Designing a nanobody against a Vibrionaceae acetyltransferase

This site poses a problem of mixed chemistry: leucine, methionine and aromatic side chains lie among many acidic and basic ones, so a binder has to cover greasy surface while finding tolerable neighbors for its own charges. The target is an acetyltransferase from Vibrionaceae, possibly just one domain of it, and the binder is a nanobody. All structures and binding effects here are computed from modelled interfaces, not measured.

Target sequence: MNFTITTSNLILRDFTPSDVKHYVYQCQDPKYQRYYNEEDCSIEKSTLLANMFIEQALESPRTQYHLAIQCKFSGHYLGLAALRLEPKNQASIGCGLARNRQGKGVAEEAMLALVNYGFNQLDVKRVYAETLSSNKAAIRLCKRVGMSIDCERTNDRFFKDKWWTTTVLHMTR

Starting nanobody: DVQLQASGGGSVQAGGSLRLSCVASQNLSRFVLMGWYRQVPGSQRERVALIELSTITYAGSVEGRFTISRDNAKNSIYLQMNNLKPEDSAVYYCRAEGERSYWGQGTQVTVSS

Modelled complex:
Amino acid sequence: MNFTITTSNLILRDFTPSDVKHYVYQCQDPKYQRYYNEEDCSIEKSTLLANMFIEQALESPRTQYHLAIQCKFSGHYLGLAALRLEPKNQASIGCGLARNRQGKGVAEEAMLALVNYGFNQLDVKRVYAETLSSNKAAIRLCKRVGMSIDCERTNDRFFKDKWWTTTVLHMTR
Amino acid sequence: DVQLQASGGGSVQAGGSLRLSCVASQNLSRFVLMGWYRQVPGSQRERVALIELSTITYAGSVEGRFTISRDNAKNSIYLQMNNLKPEDSAVYYCRAEGERSYWGQGTQVTVSS
């Protein structure tokens, strides 16, 4: 598959084998790991995930869009943007940036492009994102993309010896 | 969000069979790994059978007796357990891994001599 979405500064594209190491390195960043269970960030798991992203691009019909974010001008891997189709014409979205590639606006540009693709090309009616309520940067990012808070799930998950609340943000068309 | 519901545990005599089921609330293609773990009180949770992308693996102690399978249309995985032994008695947990690790609630399997 040669799926791409091109924006002003970015190319969102299918993962390739050469992206695996970059994704693994991203998942090893302590800033990335701040909001995840320790087991979810292991080298073994992140390698499996990157390989899954490659395989998902080959599915027909495709429901999982885990895309590499590439700088249009330098060609560098900048992170992952994801859109995952679900029943009832909705999709979850997510974004994670590479270590030292967290330039202002990258995540917003990538997520907006992928959200618009979902609404315009995939018959999505509702897009949502889940994040820990303490991750205020992620909440602000979702709001800049055009989302609003839908709900919160208090004491939703337990890890790092504490309970975490989840904020759900969404957008409908 | 992802929810996993495990079922099918129970009591059986040695040499008997049980079939465990685990239903996910999301499409199984979302997960890199799905499978079954088990735990005896006081011990670490142990891998039993995994589907990792398209590769199936088993713990040596169950190979040839247990079969893991998946049904994508039903968002389900199964563990067929044949020729059960008392040492297979444990709480069995289904696991799915995508961007995070998800666990079902346990189902007790008890095998009597």

Numbering runs sequentially along each chain and follows no antibody scheme. Each step mutates the parent, meaning the best design so far, and is compared with it.

1. R100→Y changes a CDR3 arginine that lies against the target's R157, positive beside positive. Swap in tyrosine and the nanobody is predicted to bind about like the parent, which stays. The ring rests on target Y36 and R157, while binder E99 gains a salt bridge to target R84 and binder E97 leaves target K45. Relieving the apparent charge clash brings no net benefit.

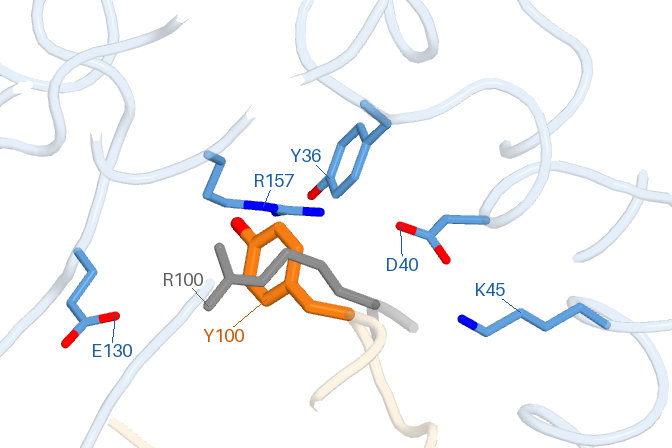
R100→Y near target Y36 and R157, with the old side chain gray, the new one orange and target residues blue. Dashes in these pictures mark polar contacts in a single prediction; some don't hold up in repeat predictions, and the text doesn't count them.

2. E52→M replaces a CDR2 glutamate that touches target L48 and sits near another acid, target E44. The predicted outcome is essentially no change in affinity, so the parent is kept. Methionine finds no steady partner, and binder L53 loses contact with target M52. Any relief from removing the charge may be offset by the lost packing.

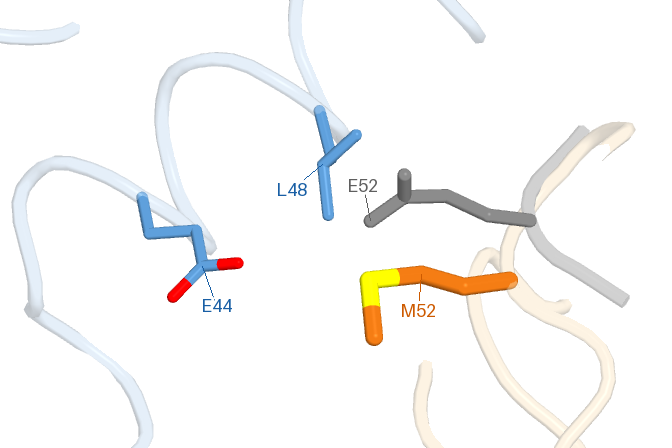
E52→M with target E44 and L48.

3. Q26→F alters a CDR1 glutamine resting against target E86. Once it is introduced, the modelled interaction persists much as before, and the mutation is dropped. Phenylalanine leans on the same glutamate. Elsewhere, binder E99 reaches target H66 and R84, and binder R100 pairs with target E130, but these new polar contacts add up to no clear advantage.

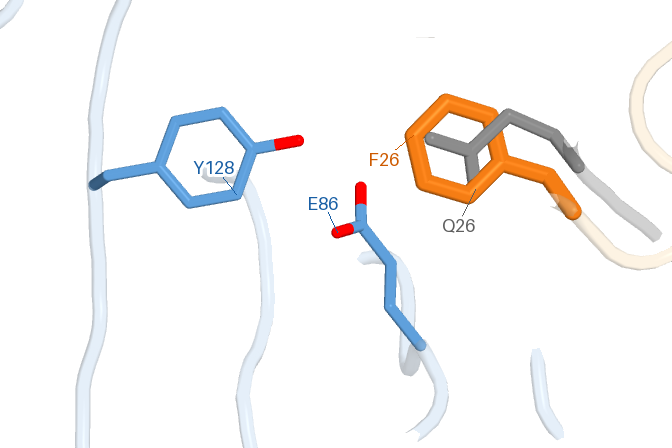
Q26→F with target E86 and Y128.

4. G98→R + R100→A changes CDR3 at the glycine whose backbone hydrogen-bonds to target K45 and at the arginine beside target R157. Per the model, the pair probably impairs recognition of the target, and it is not kept. No reliable binding pose emerges, so there are no new contacts to read, and the two mutations cannot be judged separately.

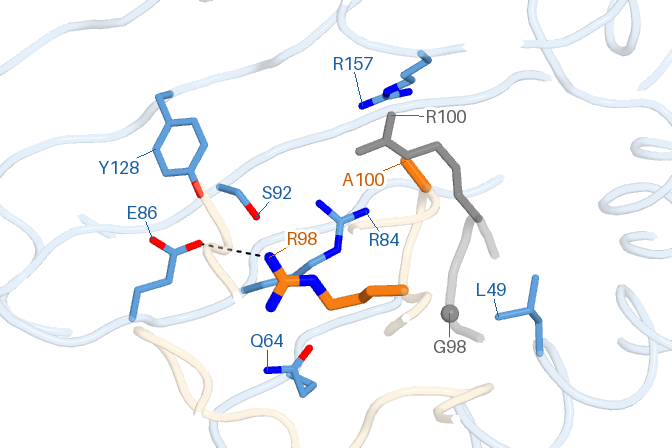
G98→R + R100→A with target L49, R84, E86 and R157.

5. G98→E mutates that glycine alone, placing an acid where the backbone meets target K45. Swap it in and the nanobody ends up a weaker predicted binder, so the parent stands. Again the model cannot place the nanobody with confidence. A charge complementary to the lysine is apparently not enough.

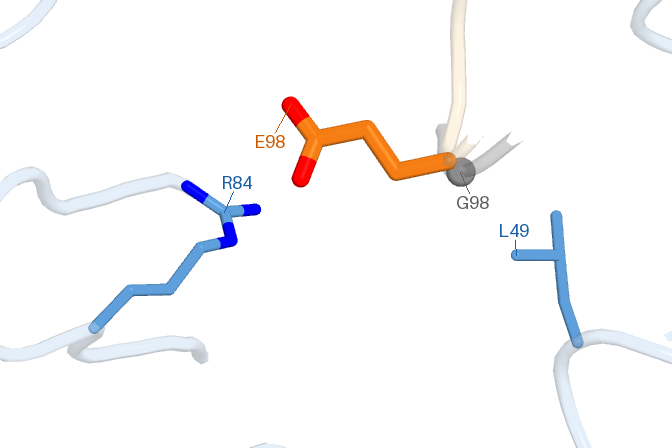
G98→E with target L49 and R84.

6. G98→L puts a hydrophobic side chain on the same backbone contact with target K45. The prediction is a loss of affinity, and glycine stays. This pose is also uncertain. With basic, acidic and nonpolar replacements all faring poorly, size is a plausible common cause: the loop may have little room here.

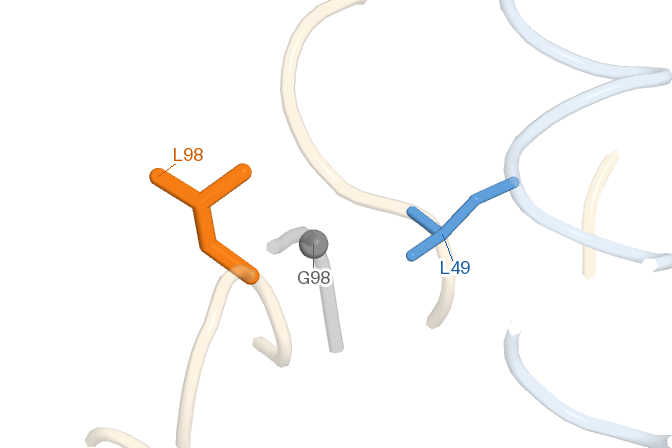
G98→L with target L49.

7. S29→T adds a methyl group to a CDR1 serine whose backbone hydrogen-bonds to target Q56. Once it is introduced, the predicted interaction strengthens, and this design becomes the parent. Threonine keeps that bond and also packs against target E59. Binder D1, Q26 and E99 gain polar contacts with target Y128, E86 and R84 respectively, while binder E97 leaves target K45. The branched side chain may fill a small gap and steady the loop.

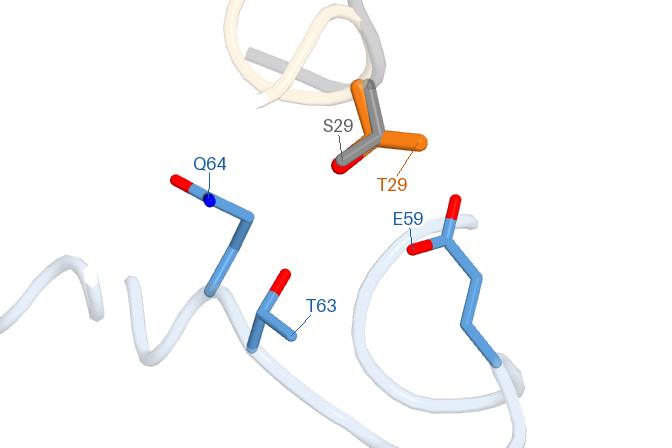
S29→T with target E59, T63 and Q64.

8. Q26→E turns the glutamine that now hydrogen-bonds to target E86 into an acid. Per the model, this probably impairs recognition severely, so it is discarded. No dependable pose remains. Glutamate has nearly the same shape but cannot normally donate the bond, and it would repel E86. Since phenylalanine was tolerated earlier, the charge is the likelier problem.

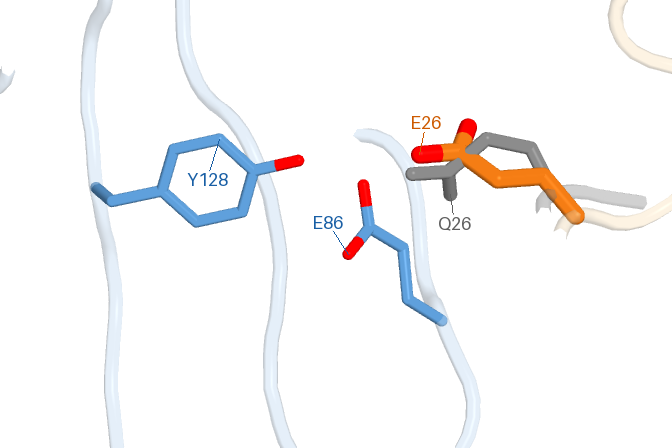
Q26→E with target E86 and Y128.

9. E52→R reverses the charge of the CDR2 residue on target L48, near target E44. Swap in arginine and the nanobody ends up a much stronger predicted binder, making this the new parent. Arginine still touches L48, and the repulsion with E44 is gone. Target K45 regains contact with binder E97 but loses its bond to binder G98. No salt bridge to E44 appears, but since neutral methionine did not help, longer-range attraction combined with retained packing is a reasonable inference.

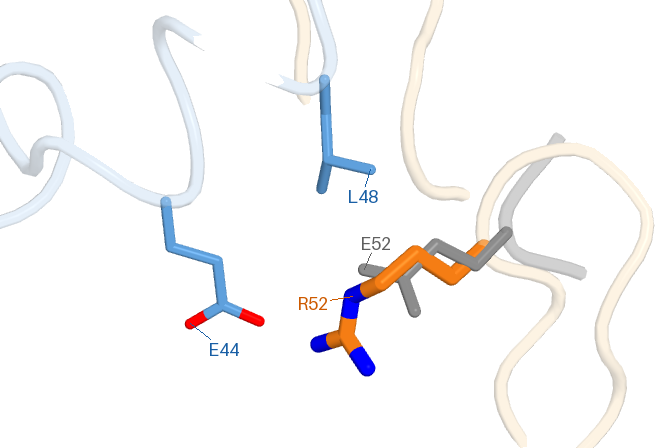
E52→R with target E44 and L48.

10. R100→K + S101→P changes two well-connected CDR3 residues. In this parent, R100 hydrogen-bonds to the backbone of target Y35 and lies against target Y36 and R157, while S101 hydrogen-bonds to target D40 and K45. The predicted outcome is a large loss of affinity, and the pair is dropped. Lysine pairs with target E130 but sits near target R153, and proline only grazes target D40 and R157. Binder D1 and N27 lose contacts too. Proline has neither serine's hydroxyl nor its backbone NH, but either mutation could be responsible.

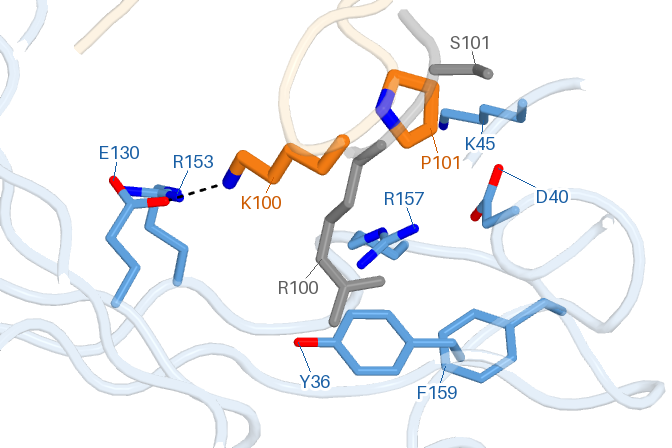
R100→K + S101→P with target D40, K45, E130, R153 and R157.

11. R100→Y returns, this time in a parent where the arginine bonds to the backbone of target Y35. Once it is introduced, the modelled interaction weakens, so arginine stays. Tyrosine keeps the packing on target Y36 and R157 but not that bond, and binder Q26 and N27 lose their bonds to target E86 and T63. The mutation that was neutral in step 1 probably costs something now because the arginine has more to do.

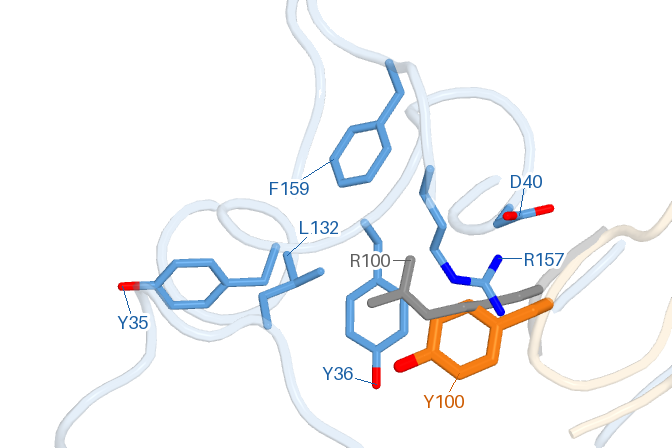
R100→Y with target Y35, Y36 and R157.

12. L53→K replaces a CDR2 leucine lying on target L48 and M52. Per the model, it probably leaves recognition intact, and the parent is unchanged. Lysine gives up that packing and forms a salt bridge with target E55. It looks like an even trade, as one might expect where a hydrophobic patch borders an acid.

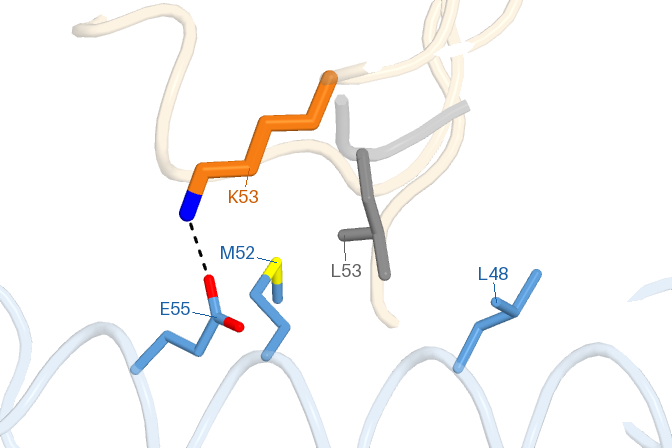
L53→K with target L48, M52 and E55.

13. R95→Y removes the arginine at the base of CDR3 that forms a salt bridge with target E39. Swap in tyrosine and the nanobody ends up a far weaker predicted binder, so R95 is retained. Tyrosine makes no lasting target contact, binder E97 now sits near the like-charged target D40, and binder D1 loses its salt bridge to target R153. The R95 ion pair probably anchors the loop against this acidic stretch.

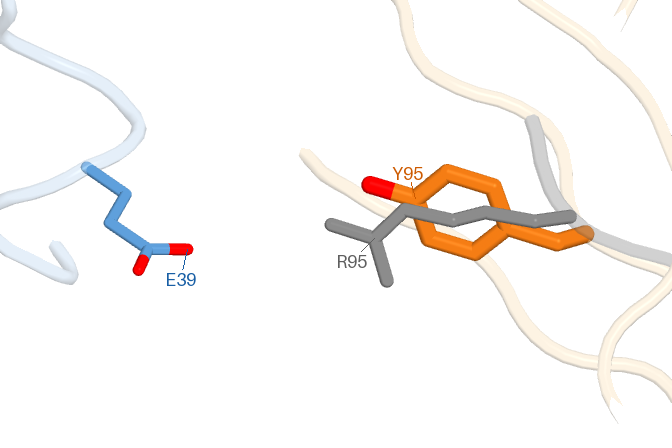
R95→Y with target E39.

14. R52→D puts an acid back in place of the arginine touching target L48. The prediction is a steep drop in affinity, and arginine stays. Aspartate has no stable contact, and binder L53 comes away from target L48 and M52. This fits the earlier inference, since a short, negative side chain offers neither reach to L48 nor attraction to target E44.

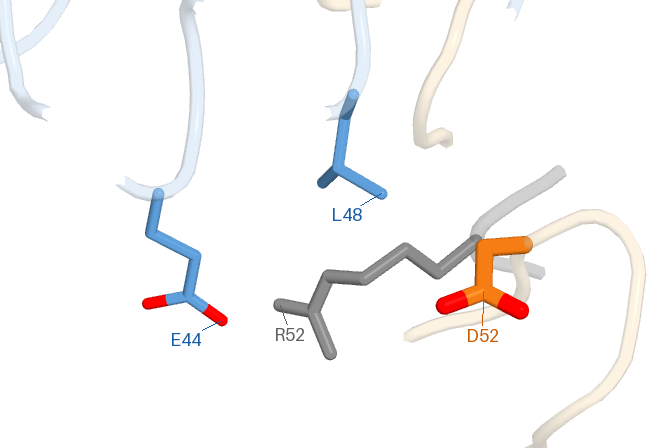
R52→D with target E44 and L48.

15. G98→S + E99→I changes the CDR3 glycine, now only brushing target K45 and L49, and the glutamate that touches L49 and pairs with target R84. Once both are introduced, the predicted interaction strengthens, giving a new parent. Both backbones hydrogen-bond to K45, and isoleucine nestles against target Y36, L49 and F53. Binder R30 gains contact with target Q64, though binder R52 leaves target L48. Hydrophobic burial may be worth more than the lost salt bridge, and serine may be small enough to fit where larger residues did not, but neither mutation was tried alone.

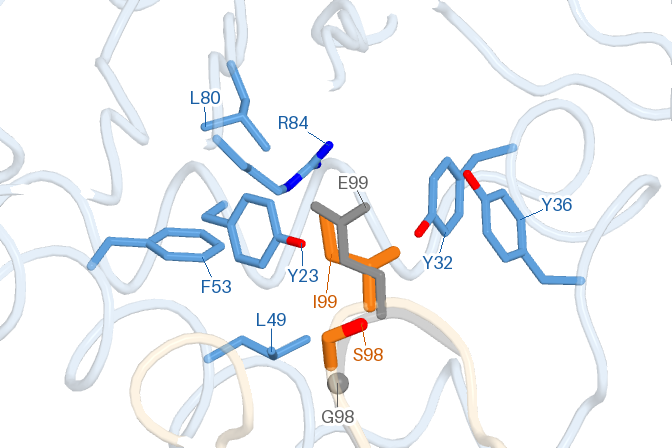
G98→S + E99→I with target Y36, L49, F53 and R84.

16. R100→H + Y102→F changes the arginine bonded to the backbone of target Y35 and a CDR3 tyrosine that only skims target R157. Per the model, the pair probably impairs recognition greatly, and it is not kept. Histidine rests on target Y36 and R157 without the Y35 bond, while phenylalanine remains marginal. Binder D1, T29 and S101 also lose contacts. The missing bond echoes step 11, although a contribution from Y102→F cannot be excluded.

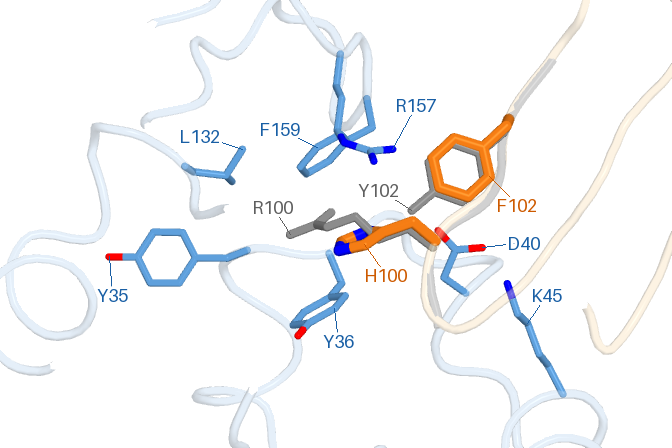
R100→H + Y102→F with target Y35, Y36 and R157.

The best design is the one from step 15, carrying S29→T + E52→R + G98→S + E99→I. It is predicted to bind far better than the starting nanobody, with a confidently modelled interface.

Final nanobody: DVQLQASGGGSVQAGGSLRLSCVASQNLTRFVLMGWYRQVPGSQRERVALIRLSTITYAGSVEGRFTISRDNAKNSIYLQMNNLKPEDSAVYYCRAESIRSYWGQGTQVTVSS

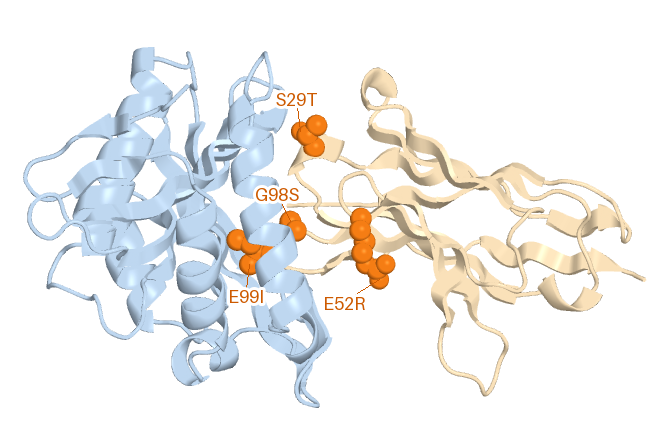
The final complex, with the target pale blue, the binder pale orange and the side chains that differ from the start as orange spheres.

For this target, the predictions favor a hydrophobic center surrounded by well-matched polar contacts. In the center, binder V32 covers target L48, L49 and M52, and binder I99 meets target Y36, L49 and F53. Binder position 53 accepts either leucine on target M52 or lysine reaching target E55.

Around that center, they favor arginine at binder 95 for target E39, arginine at 100 for the backbone of target Y35, and a small residue at 98 beside target K45. Binder S101, changed only as part of a pair, bonds to target D40 and K45. Arginine is also preferred at binder 52, although it has no steady contact in the final model. CDR1 does best with threonine at 29 against target Q56 and E59, and an uncharged residue at 26 beside target E86. Binder R30 and D1 form salt bridges to target E86 and R153, but neither was varied.

The predictions argue against acids at binder 26 and 52, large side chains at 98, and giving up R95. They also argue against replacing R100 just because it lies near another arginine, since its hydrogen bond and packing appear to outweigh the repulsion.